# Editing a minibinder against a chorismate mutase

Our target is a chorismate mutase from Hyphomicrobiales, a member of the enzyme family that converts chorismate to prephenate. The site we are looking at has two parts: the loop at the start of the chain and the helix that follows it, where small nonpolar residues lie among charged ones.

Here is the target: MVEPVAPDTLPALRREIDAVDAGLIDLLSKRFDIVQRVIVVKQRDGLPANIPERVEDVVRAARALAGEAGLPQDLVETLWRSMISWTIDYEDSHLARSS

And here is our starting design, a helical minibinder of 87 residues: SAAADNRAFILALLAINHLKAVEEGDTSPELREYLRSLKPHVERGLERAERRLAAGRDSPSDRRWRERRIREYRQALRLYEDYEAAQ

Co-folded model of the target and the binder:
């Protein structure tokens, strides 16, 4: 069995962080594509962009995943609330424009 | 699984960044061994992505997303070819 051996130099670690960041952007692009589909559904069904109970459910789920992964839960909550807030504003502008 | 696909994709991005650094002269025996260990994961990642694309079950946006990943996998393997030819 072969296990990848991570280099222990600052340039190598920076290359690893950069690759992980690119992977995070790739997954965020997938999430953003889903947001586009959500807007279509919300417009069809007359739903608002901001559904506070769902926001709290999403944050709760993200905190639980963070705990399982060994990430600080408050960090993940901060990141998710910021992202959700931006997404709600984005949805709002597109739902208003289309009505 | 989705976790395995995401891991393989990140390993491909790691390989790209390190292979470019090697082209610029930033290399070591440790880095060469690391790159050797990554290549099978990149190869399997591409194979799985190609299989999923060929299955034809992706939505249009998922298809574009998967095609972007496949381009990165292929870039990694092209860089490996250049690297291995230079050895």
């Amino acid at each position: 069995m072969v296990e990848p051996v991570a280099p222990d130099t600052l340039p190598a670690l920076r290359r690893e962080i950069d690759a992980v960041d690119a992977g995070l952007i790739d997954l965020l692009s997938k999430r953003f594509d889903i947001v586009q589909r959500v807007i279509v559904v919300k417009q069809r069904d007359g739903l608002p962009a901001n559904i506070p109970e769902r926001v709290e459910d999403v944050v709760r789920a993200a905190r639980a995943l963070a705990g399982e992964a060994g990430l600080p839960q408050d960090l993940v909550e901060t990141l998710w609330r910021s992202m959700i807030s931006w997404t709600i504003d984005y949805e709002d502008s597109h739902l208003a424009r289309s009505s | 699984s989705a976790a395995a696909d995401n891991r393989a994709f990140i390993l491909a991005l790691l390989a790209i960044n390190h292979l470019k650094a090697v082209e610029e002269g930033d290399t070591s025996p440790e880095l060469r061994e690391y790159l050797r260990s990554l290549k099978p994961h990149v190869e399997r990642g591409l194979e799985r992505a190609e299989r999923r694309l060929a299955a034809g079950r992706d939505s249009p946006s998922d298809r574009r997303w998967r095609e972007r990943r496949i381009r990165e996998y292929r870039q990694a393997l092209r860089l490996y070819e250049d690297y291995e030819a230079a050895q």

All the structures and binding outcomes you will meet come from computation, not experiment. Each candidate is made from the best design so far, which we call the template, and is compared with it. Edits always refer to the binder.

## L13→A

We begin with L13→A, and this variant is predicted to associate with the target less readily than the template. L13, on the binder's first helix, rests against the target's A19 and A22. With alanine there, the complex cannot be modelled reliably. Those target residues have very short side chains, so the binder probably needs leucine's reach to fill the space above them. We keep L13.

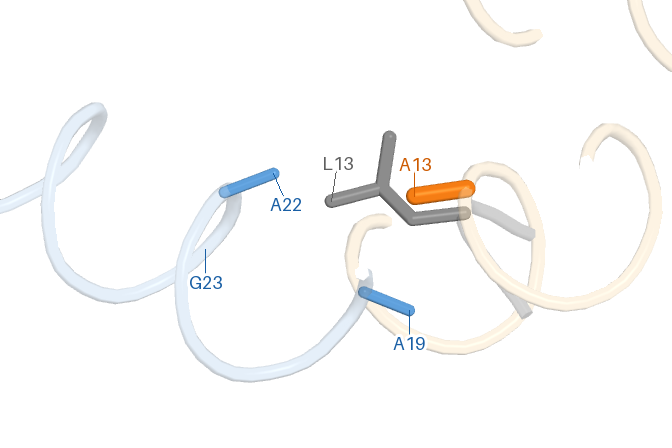
L13→A near the target's A19, A22 and G23, with the old side chain in gray, the new one in orange and the target's residues in blue. The close-ups each come from a single predicted structure, whose polar contacts are dashed; the text follows the consensus of the predictions, so the two can differ.

## R69→L

With R69→L introduced, predicted affinity holds about steady. R69, on the third helix, forms a salt bridge with the target's D26, whereas leucine finds no lasting partner. Elsewhere, the binder's F9 and I10 gain packing on the target helix, while Y34, S61 and D62 each lose an interaction. These shifts may offset one another, or the salt bridge may be worth little. The template stays as it is.

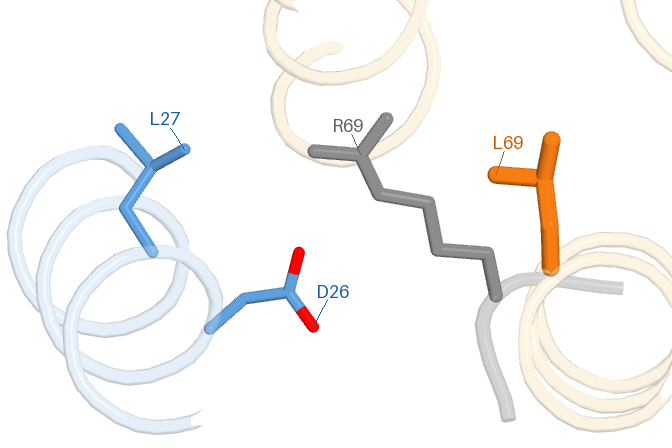
R69→L beside the target's D26 and L27.

## H18→M

When H18→M is introduced, the complex is expected to be weaker. H18, on the first helix, lies against the target's A12 and R15 and hydrogen-bonds to R15. The methionine variant has no dependable binding geometry. Methionine offers similar bulk, but it lacks the ring and its polar nitrogens, which may be what this spot requires. We leave the edit behind.

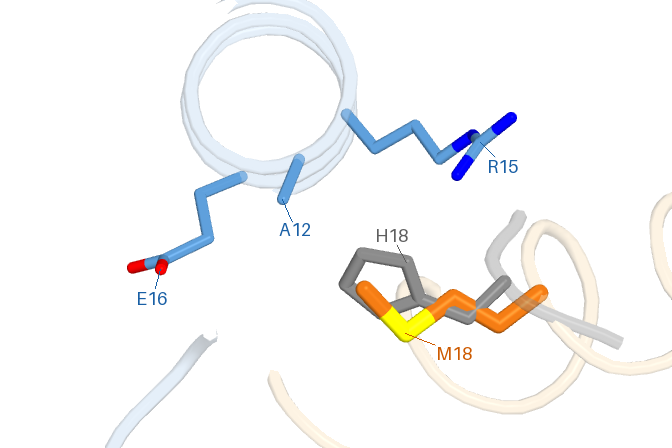
H18→M among the target's A12, R15 and E16.

## Y34→W

Next comes Y34→W, and computed affinity worsens. From the second helix, Y34 lies along the target's loop, from P4 through V5 and A6 to P7, and hydrogen-bonds to E16. With tryptophan, the binder's placement becomes uncertain. A larger ring without the hydroxyl may be unable to serve both loop and helix. Tyrosine stays.

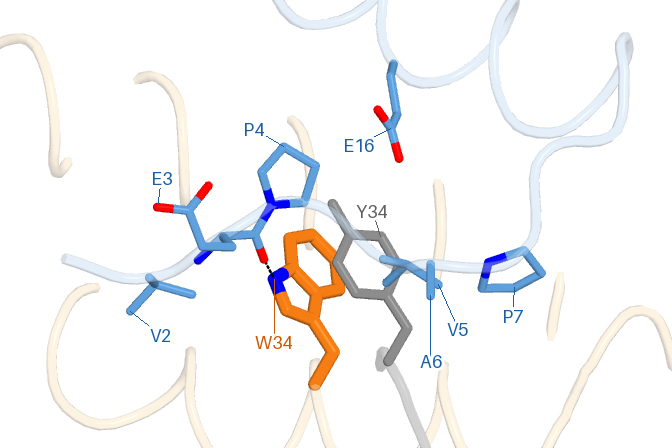
Y34→W beside the target's loop from V2 to P7, with E16 also drawn.

## L14→Q

The L14→Q variant is predicted to bind far more avidly than the template. Position 14, on the first helix, sits against the target's E16 and A19, and glutamine keeps both contacts. The binder's I10 also picks up the target's V20, while W65 loses its packing and backbone hydrogen bond with the target's D26.

Why so large a gain? The contacts alone don't settle it. Plausibly, glutamine still covers the alanine while giving the charged glutamate a polar neighbour. This candidate becomes the template.

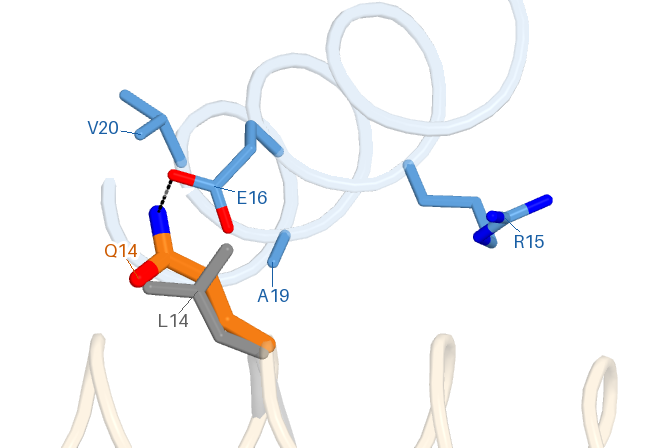
L14→Q near the target's R15, E16, A19 and V20.

## R44→W

The R44→W variant's affinity is estimated to be higher than the template's. Position 44 is on the second helix, and neither arginine nor tryptophan makes sustained contact with the target, so the interface offers no explanation. An effect on the binder's own fold is possible, but that is conjecture. We carry W44 forward alongside Q14.

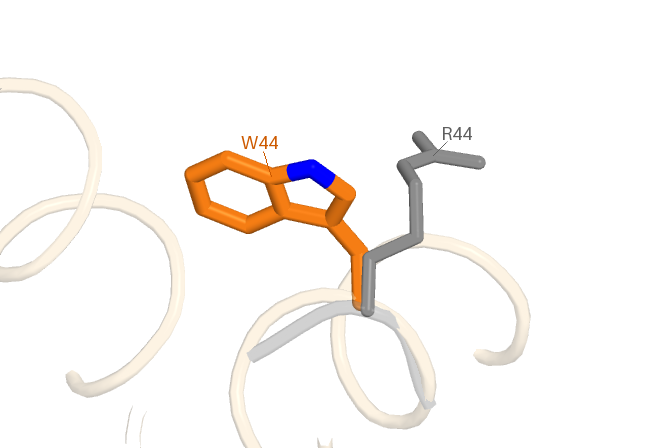
R44→W, with no target residue near enough to be drawn.

## F9→H

With F9→H, we have a variant predicted to associate less readily than the template. Both rings, projecting from the first helix, lean on the target's D26, and the binder's R68 even gains a salt bridge to that aspartate. So the contacts don't account for the decline. Perhaps the larger, less polar phenylalanine packs better here. We keep F9.

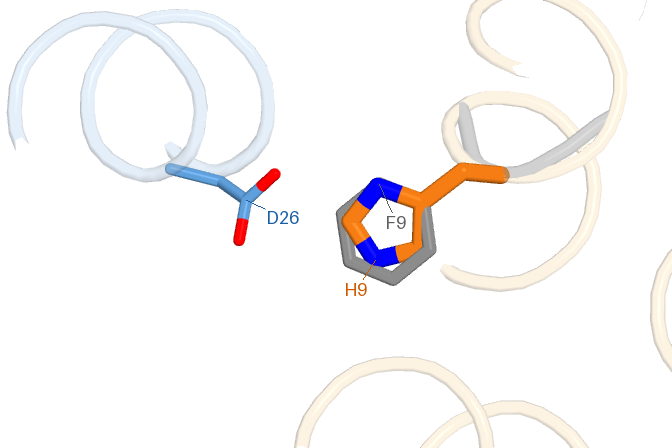
F9→H next to the target's D26.

## Q14→G

With Q14→G introduced, modelled affinity falls. Glutamine lies against the target's E16 and A19, but glycine only grazes A19. Removing the side chain presumably leaves a gap, and glycine also tends to destabilize helices. Taken with the leucine comparison, this suggests that position 14 needs both reach and a polar tip. Q14 remains.

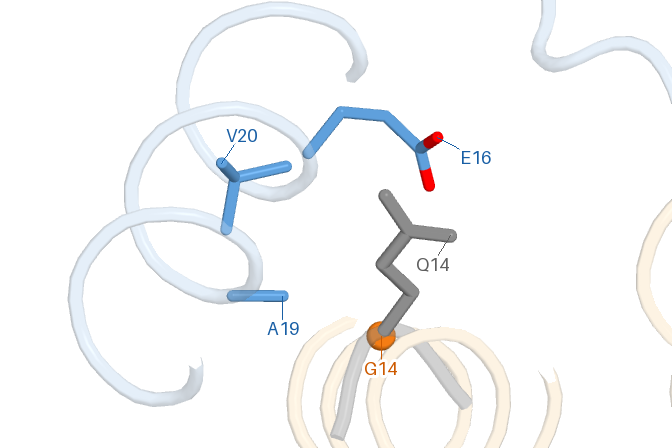
Q14→G near the target's E16, A19 and V20.

## L11→R

When L11→R is introduced, the complex is predicted to be tighter. This first-helix leucine has no regular contact with the target. Arginine reaches the loop, forming a salt bridge with the target's E3 and resting against P4.

Notice that the binder's R7 gives up the salt bridge it has with E3 in the template. The glutamate changes partners, so the benefit may come from a better-placed charge together with the added packing. R11 joins Q14 and W44 in the template.

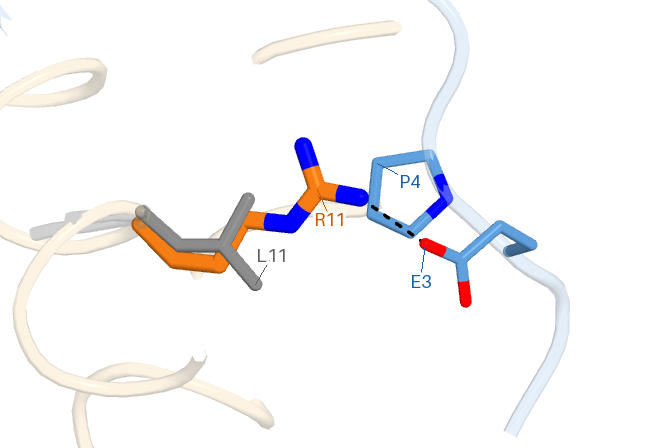
L11→R beside the target's E3 and P4.

## Y34→W on the updated template

We now take Y34→W in this new setting, and computed affinity worsens sharply. This time there is a structure to inspect. Tryptophan still touches the target's P4, V5, A6 and E16, but loses tyrosine's contact with P7 and its hydrogen bond to E16. The binder's E30 also leaves P7, although W65 regains its backbone hydrogen bond to the target's D26.

This supports the idea that tyrosine's shape and hydroxyl suit the junction of loop and helix. The template is unchanged.

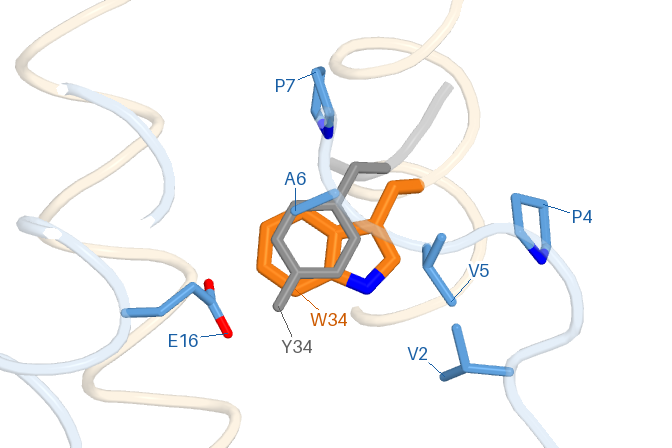
Y34→W among the target's V2, P4, V5, A6, P7 and E16.

## H18→K

The H18→K variant is predicted to bind far less avidly than the template. By now, H18 hydrogen-bonds to both R15 and E16 of the target while lying against A12 and R15. Lysine yields no trustworthy arrangement of the complex. It could in principle pair with E16, but it brings a positive charge close to R15 and, like methionine, has no ring. We keep histidine.

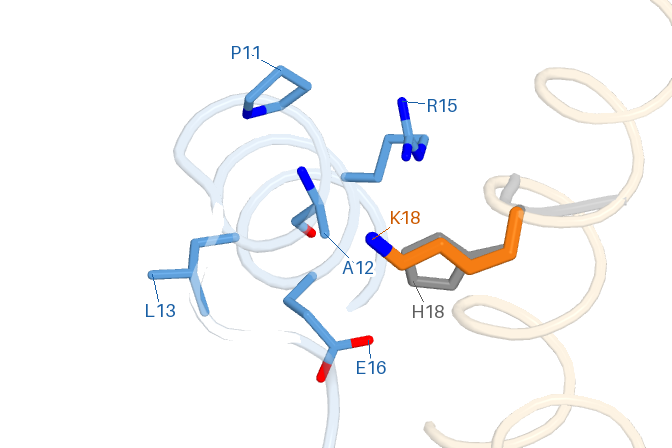
H18→K, laid onto the earlier design's pose, near the target's P11, A12, L13, R15 and E16.

## Y34→E

The Y34→E variant's affinity is estimated to be far lower than the template's. Where tyrosine covers the target's P4 to P7 and bonds to E16, the glutamate variant has no clearly defined binding position. It probably suffers twice, by losing the ring that lies on the loop and by placing a negative charge near E16. Y34 is retained.

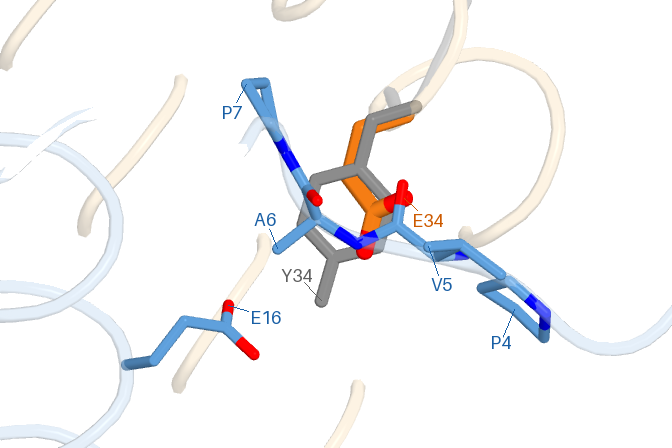
Y34→E, laid onto the earlier design's pose, beside the target's P4 to P7 and E16.

## I10→L

With I10→L, the variant is predicted to associate about as readily as the template. On the first helix, isoleucine sits against the target's V20 and G23, while leucine sits against A19 and V20. The binder's W65 also gains a hydrogen bond to the backbone of the target's D26. This shallow, nonpolar patch seems to accept either shape. With no clear gain, we stay with I10.

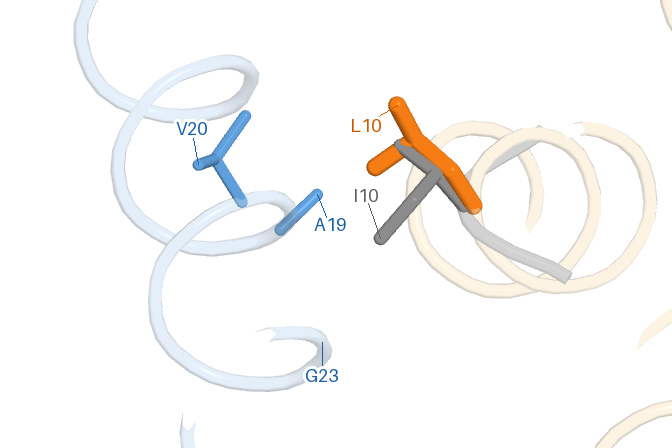
I10→L over the target's A19, V20 and G23.

## L38→I

With L38→I introduced, expected affinity is essentially unchanged. Both side chains reach from the second helix to the target's P4. The binder's R11 adds a hydrogen bond to the backbone of P4, without an evident benefit. Either branched hydrophobic residue appears to cover the proline adequately, and L38 stays.

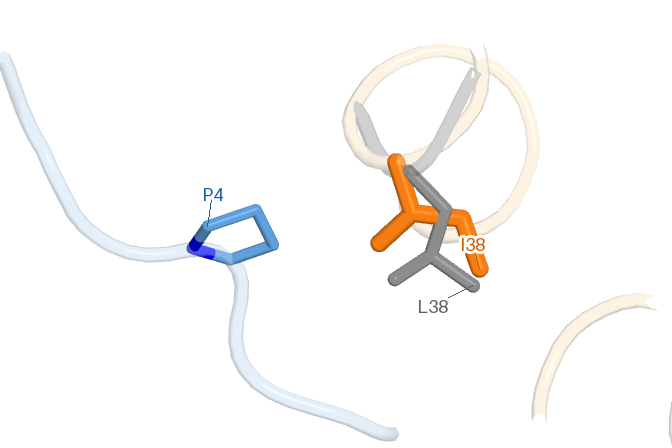
L38→I against the target's P4.

## H18→S

When H18→S is introduced, the modelled complex is weaker. Serine just brushes the target's R15, giving up histidine's packing and its hydrogen bonds to R15 and E16. W65 gains the backbone hydrogen bond to the target's D26, which evidently doesn't compensate. Serine is polar but probably too short. Like methionine and lysine, it cannot offer a ring that both packs and hydrogen-bonds, so H18 stays.

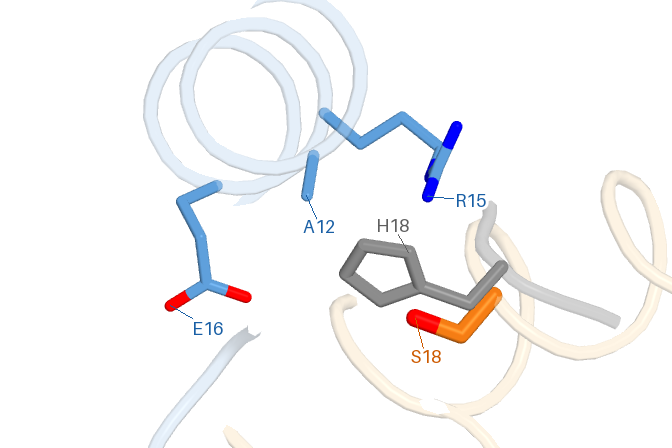
H18→S near the target's A12, R15 and E16.

## R11→Y

For R11→Y, computed affinity declines. Tyrosine preserves the packing on the target's P4, but replaces the salt bridge to E3 with a hydrogen bond. Since arginine outperforms both leucine and tyrosine here, its positive charge likely matters. We keep R11.

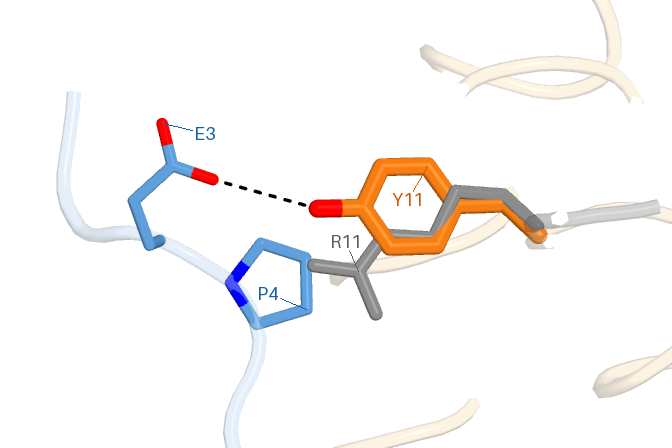
R11→Y beside the target's E3 and P4.

## What this target wants

The best design overall carries L11→R + L14→Q + R44→W. It is predicted to bind far better than the starting design, and its interface is modelled with confidence.

Here is its sequence: SAAADNRAFIRALQAINHLKAVEEGDTSPELREYLRSLKPHVEWGLERAERRLAAGRDSPSDRRWRERRIREYRQALRLYEDYEAAQ

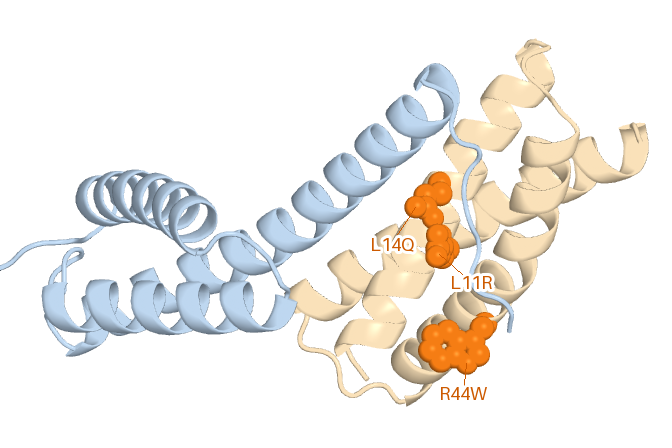
The whole final complex, with the target in pale blue, the binder in pale orange and the side chains that differ from the start as orange spheres.

Along the target's helix, the predictions favor nonpolar side chains with enough reach to cover its small residues: the binder's L13 over A19 and A22, and isoleucine or leucine at position 10 over V20. Further along, they prefer phenylalanine to histidine at position 9.

Around the target's R15 and E16, they favor well-fitted polar groups. The binder's H18 bonds to both, and Q14 hydrogen-bonds to E16 in the final model. The binder's N17 and D26 also engage R15, though no candidate tests them.

At the target's loop, they favor tyrosine at binder position 34 to link the loop with E16, arginine at 11 to meet E3, and leucine or isoleucine at 38 against P4. Away from the interface, W44 is favored for reasons that remain unclear, while the third helix can give up the R69 salt bridge at little predicted cost.

Finally, the predictions argue against shrinking positions 13 or 14, removing the charge at 11, or replacing H18 or Y34, where every substitute tried fares worse.